Student: What chemical problem does this site on the DUF952 domain-containing protein from Shewanella pose?

Tutor: It mixes exposed aromatic rings with arginines, acidic side chains and open backbone. A binder has to cover the greasy parts while satisfying the polar groups beside them. All structures and binding outcomes here are computed predictions, and nothing is measured.

Student: The target sequence is MNHLYRVVPKEDWVEAERCGRVPRCQADKRRGRVHLNELKDVELVANRWFSVEEEPVVLEIDVSGMAKYLRWEERTEEPLGIWPNLYVEGVPVENVVRVFALDAGSDDEGAVSFRIGKTLSEASVF

The starting minibinder is QIVLDPDEIRDYMNEQHPLNRIRRVEVTPRYLRDENGREYFEIRLFKEDGREPTFRAYYQGGDDYLEDVDNSYEDARSQ

This is the structural model for those sequences.
């Protein structure tokens, strides 16, 4: 199954629904690609970089028709490893097959902790 | 020999990211070198929500280092 993920502020998903493409952040524009995540890394990304006020959501993206634009590249910054980059101007909304909530709770130490929550939107089964 | 001002960084980043507020910034007093010899500053953000992420800010050689710091932050955040 060729699903990859991206954490975005709610306002970027609202823009995507209006315009047909998920906007690239400034870093992605400068590098000419969209950085994506595997599912296992989503909560780490959300917890490290996003605030409750940004109301982040998780986009589940079907990249099966975009394999020629997909490159797995080594990061030189934390978190290290080999990460997927999609060389497109922006993820088309039709490739976003599900959107998940990120629920803000507290960890054992009282700090904000995001966890993947319920599905907010999904592609029609029909 | 550029020296970064943590208070300028905090104020600039709060202007650029008003929904992701920073109470205080710590920055290394001079650049460090990564494993490839590139120069960077290590920056720790003390968020108002209690989280304390760190990232590497790579200086690109200009008079206005604040834009380079924010670009490095956006790079780290975008993965």
């Amino acid at each position: 199954m060729n699903h990859l993920y991206r954490v975005v502020p709610k306002e970027d998903w609202v823009e995507a629904e209006r315009c047909g493409r998920v906007p690239r952040c400034q870093a992605d524009k400068r590098r000419g690609r969209v950085h994506l995540n595997e599912l296992k890394d989503v909560e780490l990304v959300a917890n490290r970089w996003f605030s409750v006020e940004e109301e982040p959501v998780v986009l589940e993206i079907d990249v099966s028709g975009m394999a020629k634009y997909l490159r797995w590249e080594e990061r030189t910054e934390e978190p290290l490893g080999i990460w997927p980059n999609l060389y497109v101007e922006g993820v088309p909304v039709e490739n976003v097959v599900r959107v998940f909530a990120l629920d803000a709770g507290s960890d054992d130490e009282g700090a904000v902790s995001f966890r993947i929550g319920k599905t907010l939107s999904e592609a029609s089964v029909f | 020999q550029i020296v970064l001002d943590p208070d300028e960084i905090r104020d600039y980043m709060n202007e650029q990211h008003p929904l992701n507020r920073i109470r205080r910034v710590e920055v290394t007093p001079r650049y460090l070198r990564d494993e490839n010899g590139r120069e960077y500053f290590e920056i720790r953000l003390f968020k108002e929500d209690g989280r304390e992420p760190t990232f590497r800010a790579y200086y690109q050689g200009g008079d206005d280092y604040l834009e380079d710091v924010d670009n490095s932050y956006e790079d780290a955040r975008s993965q």

Each design mutates the best binder so far, the working design. What does Ile2→Val do?

Tutor: It is about level by the score, so the starting design stays. Neither side chain makes steady contact with the target from this binder loop, which probably explains the indifference.

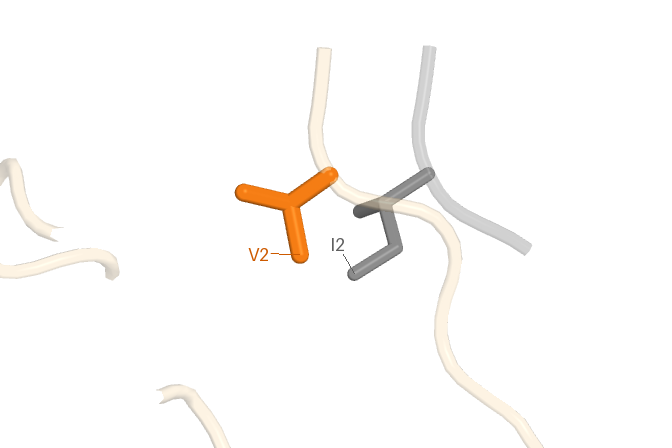
Ile2→Val, with no target residue close enough to draw; close-ups show old side chains in gray, new ones in orange and target residues in blue. Throughout, dashed lines are the polar contacts of just the one model drawn; the text goes by what most predictions agree on, which may be fewer bonds.

Student: And Asp75→Thr/Arg77→Phe?

Tutor: That pair is inferior by the score. In the binder's second helix, Asp75 forms salt bridges with target Arg30 and Arg31, while Arg77 lies against target Trp49 and Phe50 and pairs with Glu54. With both charges gone, no reliable pose emerges, though either mutation could be responsible.

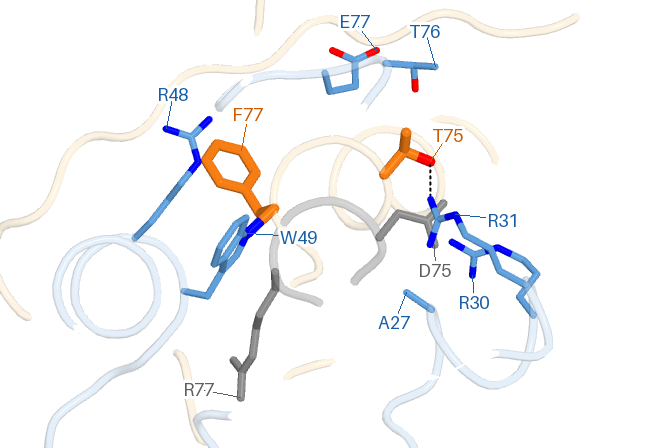
Asp75→Thr/Arg77→Phe, with target Arg30, Arg31 and Trp49.

Student: What about Glu74→Asp/Ser78→Ala?

Tutor: This design is superior by the score and becomes the working design. In the second helix, Glu74 only grazes target Cys25 and Ala27, whereas the shorter Asp rests against both. In the binder's tail, Ala78 keeps serine's backbone hydrogen bond to target His35, which needs no hydroxyl. The fit may be snugger, but the credit belongs to the pair.

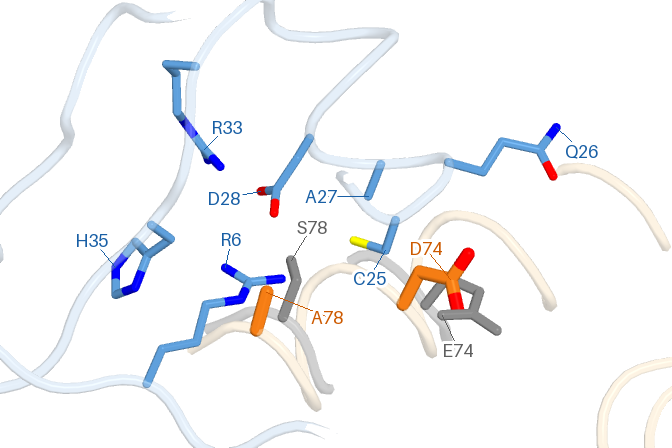
Glu74→Asp/Ser78→Ala, with target Cys25, Ala27 and His35.

Student: How does Phe55→Asn/Asp75→Gly fare?

Tutor: By the score it is far inferior, and its placement is uncertain. Phe55, on the binder's fourth strand, lies against target Trp49, and Asp75 pairs with target Arg31. The design gives up a ring and a charge, and glycine may also loosen the helix.

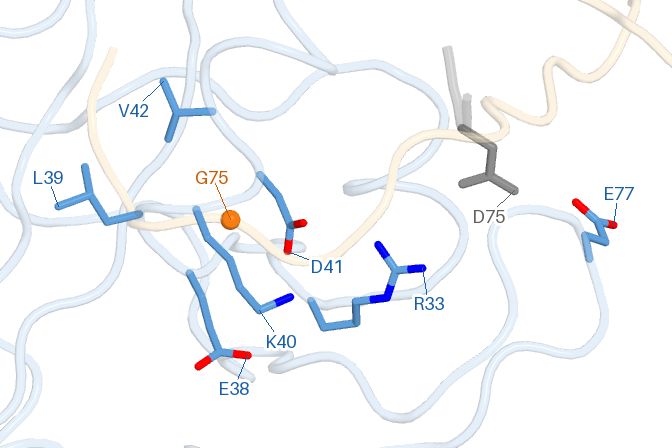
Asp75→Gly, with the variant laid onto the earlier design's pose, and target Arg33 and Glu77.

Student: And Asp74→Trp/Asp75→Trp?

Tutor: The result is inferior by the score, with no dependable pose. Both aspartates sit against target Ala27. Two bulky rings may not fit there, and neither can replace the salt bridge to target Arg31.

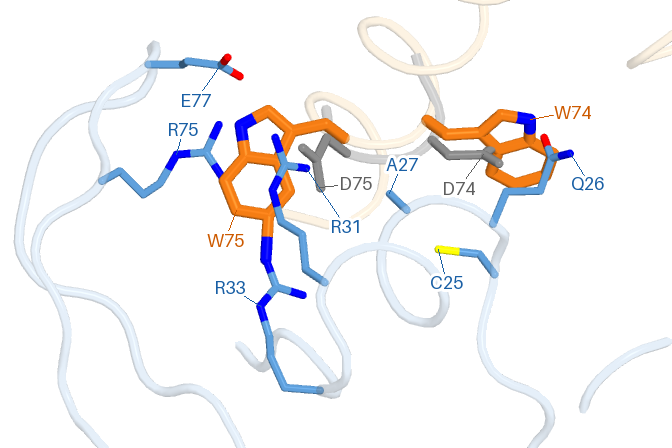
Asp74→Trp/Asp75→Trp, with target Cys25, Ala27 and Arg31.

Student: What about Asp75→His alone?

Tutor: It is inferior by the score, again without a trustworthy pose. This isolates binder position 75. Although the aspartate sits near the like charge of target Glu77, every replacement so far accompanies a loss, suggesting that its pairing with the target's arginines matters more.

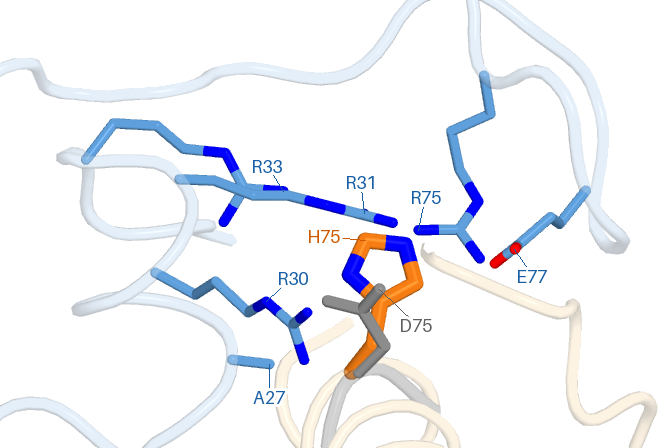
Asp75→His, with target Arg30, Arg31 and Glu77.

Student: What follows from Lys47→Arg/Gln79→Met?

Tutor: A far superior design by the score, and both mutations carry forward. On the binder's third strand, Lys47 only brushes the target, while Arg hydrogen-bonds to the backbone of target Phe50. At the tail's end, Gln79 touches target Val45 and Trp83. Met adds target Arg75 and Pro79, and its backbone bond moves from target His35 to Asn37. A flexible, nonpolar chain plausibly suits this largely greasy pocket, though the two contributions cannot be separated.

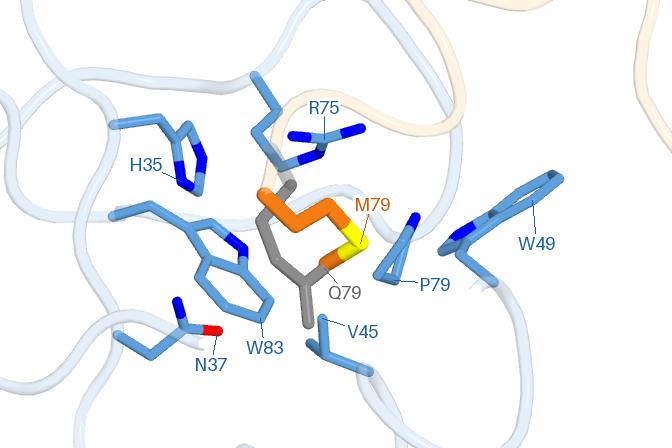
Gln79→Met, with target Val45, Arg75, Pro79 and Trp83.

Student: And Phe55→Val/Met79→Phe?

Tutor: The score rates that far inferior, and no convincing pose appears. A rigid ring may not follow the pocket around target Val45 and Trp83 as methionine does. But binder Phe55, now just skimming target Trp49, also loses its ring, so the cause is ambiguous.

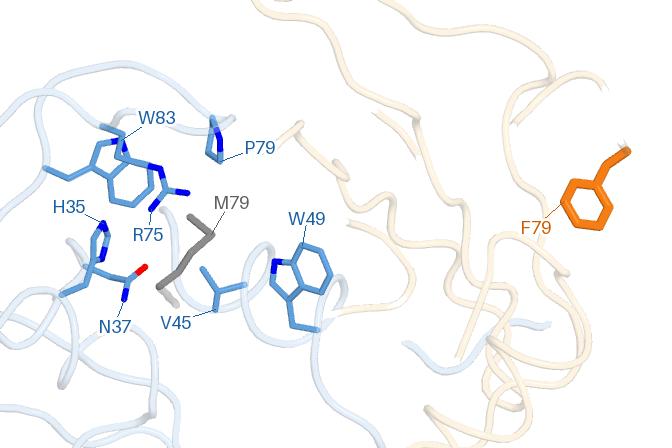
Met79→Phe, with the variant laid onto the earlier design's pose, and target Val45, Pro79 and Trp83.

Student: What does Leu19→His/Pro53→Ala do?

Tutor: It comes out far inferior by the score. Both sit in binder loops. His19 keeps leucine's backbone bond to target Ser51 and adds a hydrogen bond to Glu53, but stops covering Glu54. Ala53 touches target Trp49 as proline does, yet neighboring binder Thr54 loses its backbone bond to target Arg48. Poorer packing or a floppier loop could be responsible.

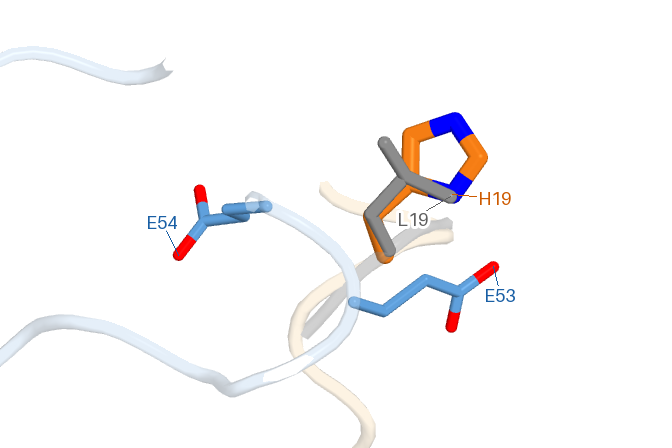
Leu19→His, with target Glu53 and Glu54.

Student: And Gly50→Tyr/Arg51→Ile?

Tutor: By the score, this design is far inferior. In this binder loop, Gly50 hardly reaches the target, while Tyr lies against target Ser51 and Val112 and bonds to the Val52 backbone. However, Ile51 cannot make arginine's hydrogen bonds to target Asn47 and the Val112 backbone, and binder Thr54 loses its backbone bond. The new contacts apparently do not repay those losses.

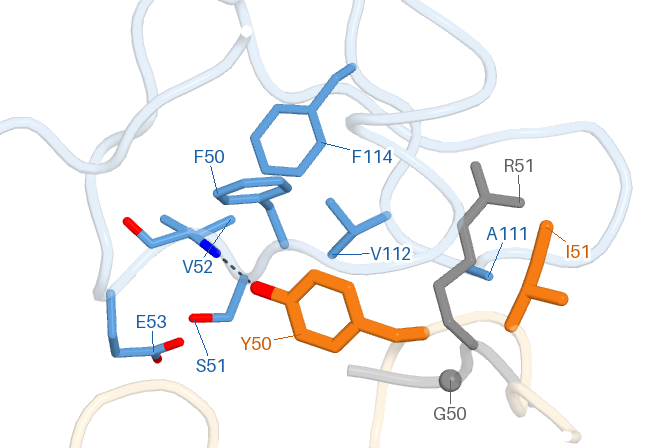
Gly50→Tyr/Arg51→Ile, with target Ser51, Val52 and Val112.

Student: How about Ala76→Pro/Ala78→Asn?

Tutor: Far inferior by the score, with no credible pose. Binder Ala76 rests on target Trp49, and Ala78 lightly touches target His35 and its surroundings. Proline lacks the amide hydrogen a helix needs and may distort this one, though asparagine could contribute too.

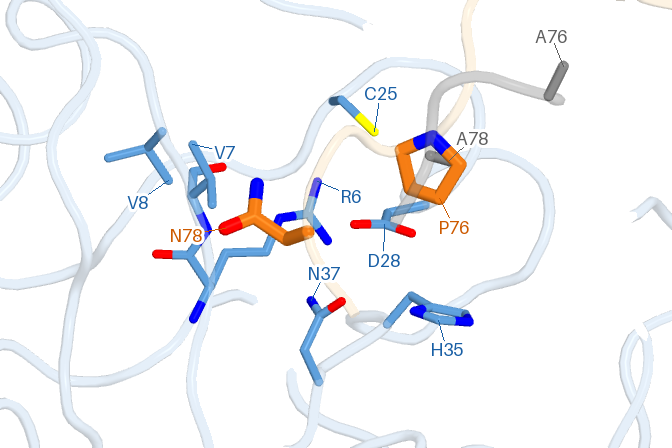
Ala76→Pro/Ala78→Asn, with the variant laid onto the earlier design's pose, and target Cys25, Asp28 and His35.

Student: And Arg47→Gln/Ala78→Ile?

Tutor: This pair is far inferior by the score. Gln47 loses arginine's bond to the target Phe50 backbone and makes no steady contact. The pose shifts, with Ile78 occupying the pocket of target Val45, Pro79 and Trp83, while binder Asn20 and Arg51 lose hydrogen bonds. Filling that pocket from a different position may pull the binder out of register.

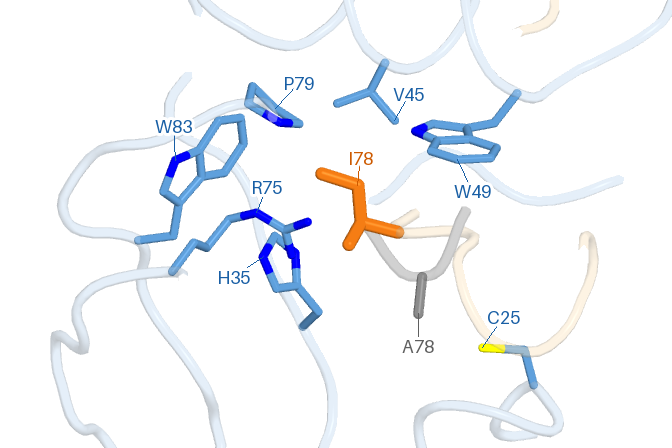
Ala78→Ile, with target Val45, Pro79 and Trp83.

Student: What happens with Asp70→Asn?

Tutor: It is far superior by the score and gives the new working design. Neither residue steadily touches the target from this spot in the second helix, so direct contacts don't explain it. Elsewhere, binder Arg47 gains a bond to the target Asn47 backbone and binder Arg56 gains one to the target Thr76 backbone, while binder Arg77 loses its salt bridge to target Glu54. Removing a charge may let the binder settle differently.

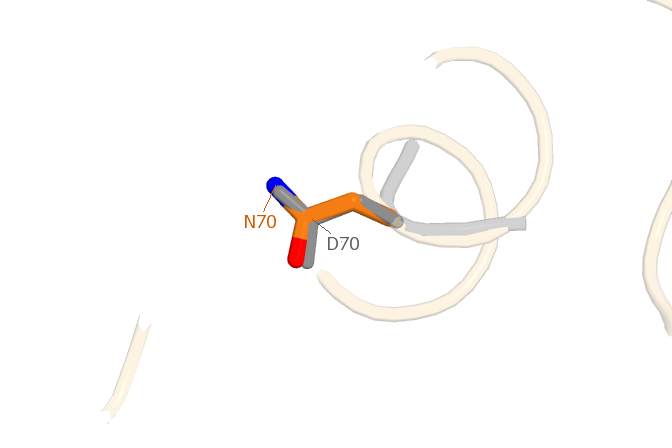
Asp70→Asn, with no target residue close enough to draw.

Student: And Arg56→Ala?

Tutor: The score marks it far inferior. From the fourth strand, Arg56 bonds to the target Thr76 backbone, lies along target Glu77 and bonds to it through its own backbone. Alanine keeps none of this, suggesting that the long side chain holds this edge in place.

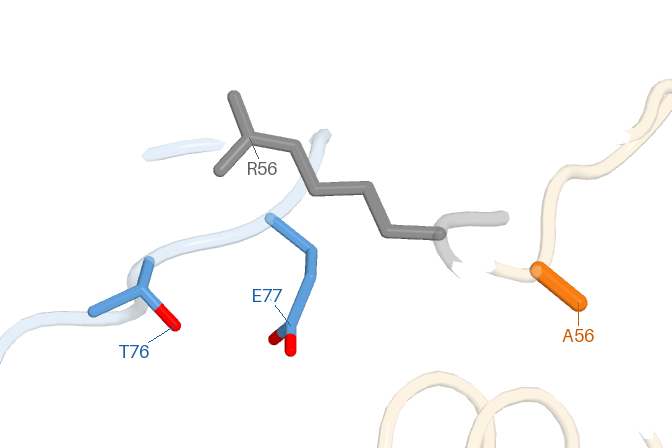
Arg56→Ala, with target Thr76 and Glu77.

Student: What about Phe55→Glu?

Tutor: That is far inferior by the score. Both side chains only graze target Trp49, but binder Asp49 now loses its hold on target Val112, and binder Arg51 stops resting on target Asn47. I infer that the ring supports the binder's own structure, which also fits the Asn and Val variants.

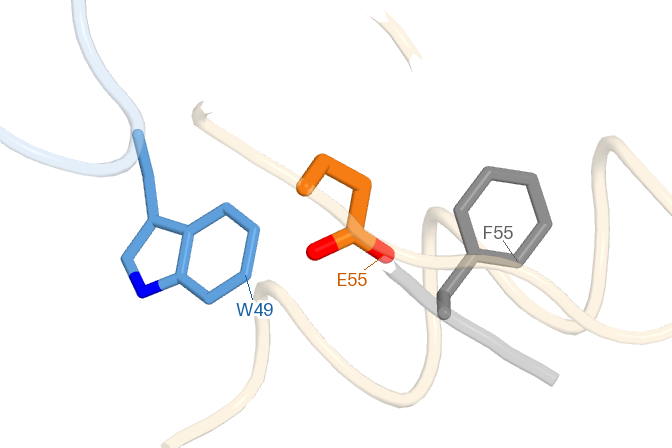
Phe55→Glu, with the old binder laid onto the new pose, and target Trp49.

Student: And Arg51→Ser/Ala78→Asn?

Tutor: Together they are far inferior by the score. Asn78 keeps alanine's contact with target His35 and makes side-chain hydrogen bonds to target Asp28, Arg31 and Arg33. But Ser51 loses arginine's contacts with target Asn47 and Val112, and binder Arg47 and Asp49 lose bonds too. Gains at the tail seemingly cannot offset a loosened loop.

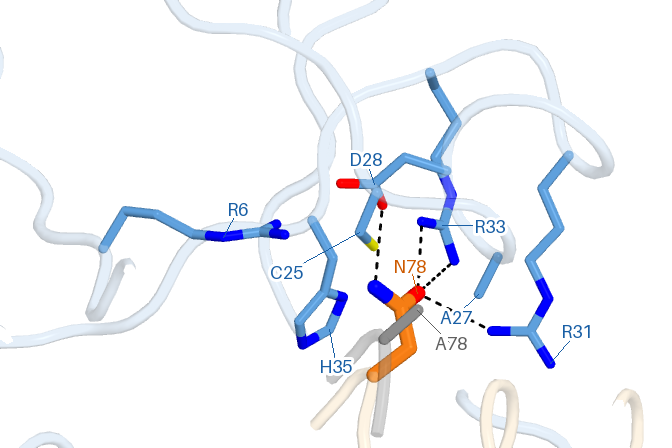
Ala78→Asn, with target Asp28, Arg31, Arg33 and His35.

Student: How does Arg56→Tyr do?

Tutor: It proves far inferior by the score. Tyrosine scarcely touches target Glu77 and loses the bond to Thr76, while binder Asp49, Thr54 and Ala78 lose backbone bonds. Taken with alanine, this suggests the position needs arginine's reach and hydrogen-bond donors more than bulk.

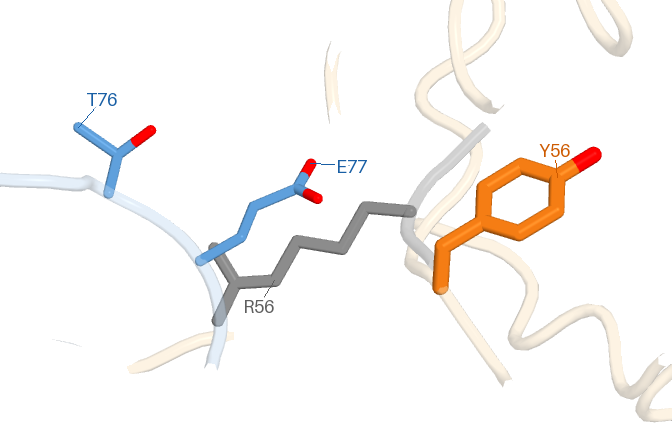
Arg56→Tyr, with target Thr76 and Glu77.

Student: And Leu19→Ile?

Tutor: By the score it is far inferior. Isoleucine still touches target Glu53, but loses the packing on Glu54 and the backbone bond to Ser51, and binder Arg47 also loses bonds. Histidine likewise leaves target Glu54 uncovered, so leucine's particular shape seems to matter.

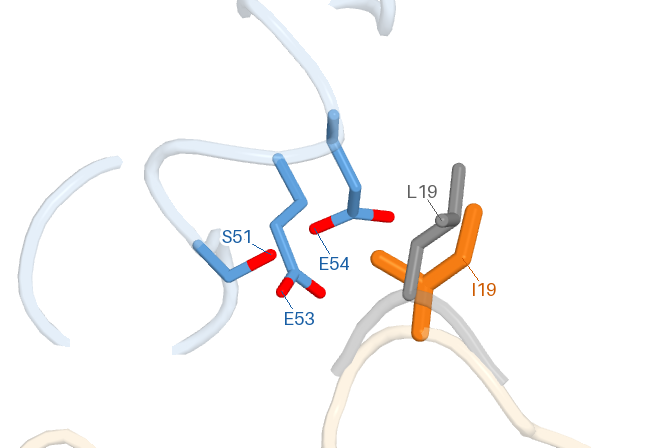
Leu19→Ile, with target Ser51, Glu53 and Glu54.

Student: Which design is best overall?

Tutor: The one carrying Lys47→Arg/Asp70→Asn/Glu74→Asp/Ser78→Ala/Gln79→Met. It is far superior to the start by the score, and its predicted interface is confident.

Its sequence is QIVLDPDEIRDYMNEQHPLNRIRRVEVTPRYLRDENGREYFEIRLFREDGREPTFRAYYQGGDDYLEDVNNSYDDARAM

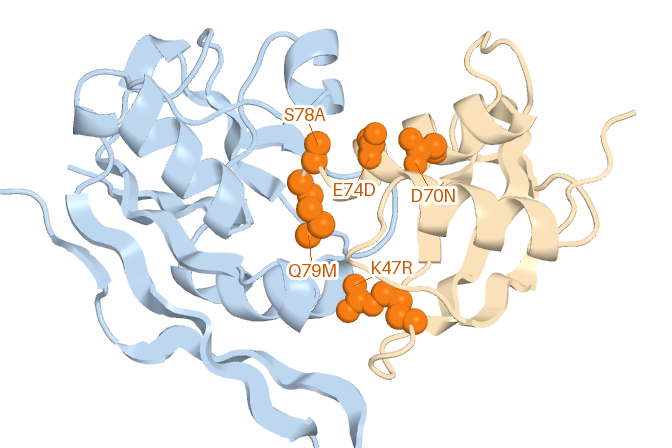
The final complex, with the target pale blue, the binder pale orange and side chains that differ from the start as orange spheres.

Student: So what does this target want from a binder?

Tutor: The predictions favor covering target Trp49 with binder Pro53, Tyr73, Ala76 and Arg77, and fitting a flexible, nonpolar Met79 among target Val45, Pro79 and Trp83. They favor arginines at binder positions 47, 51 and 56, long enough to donate hydrogen bonds to the target's backbone, and an acidic Asp75 facing target Arg30 and Arg31. Binder Leu19 covers target Glu53 and Glu54, while binder Asn20, Asp49 and Thr54 add hydrogen bonds. With little direct contact, an aromatic Phe55 and a neutral Asn70 are also preferred.

The predictions disfavor removing the charge at binder position 75, replacing Arg56 or reshaping Leu19. On weaker evidence from paired mutations, they favor keeping binder positions 74 and 78 small and avoiding proline at 76 or a rigid ring at 79. They also argue against adding local contacts at the expense of the backbone hydrogen bonds spread across the site.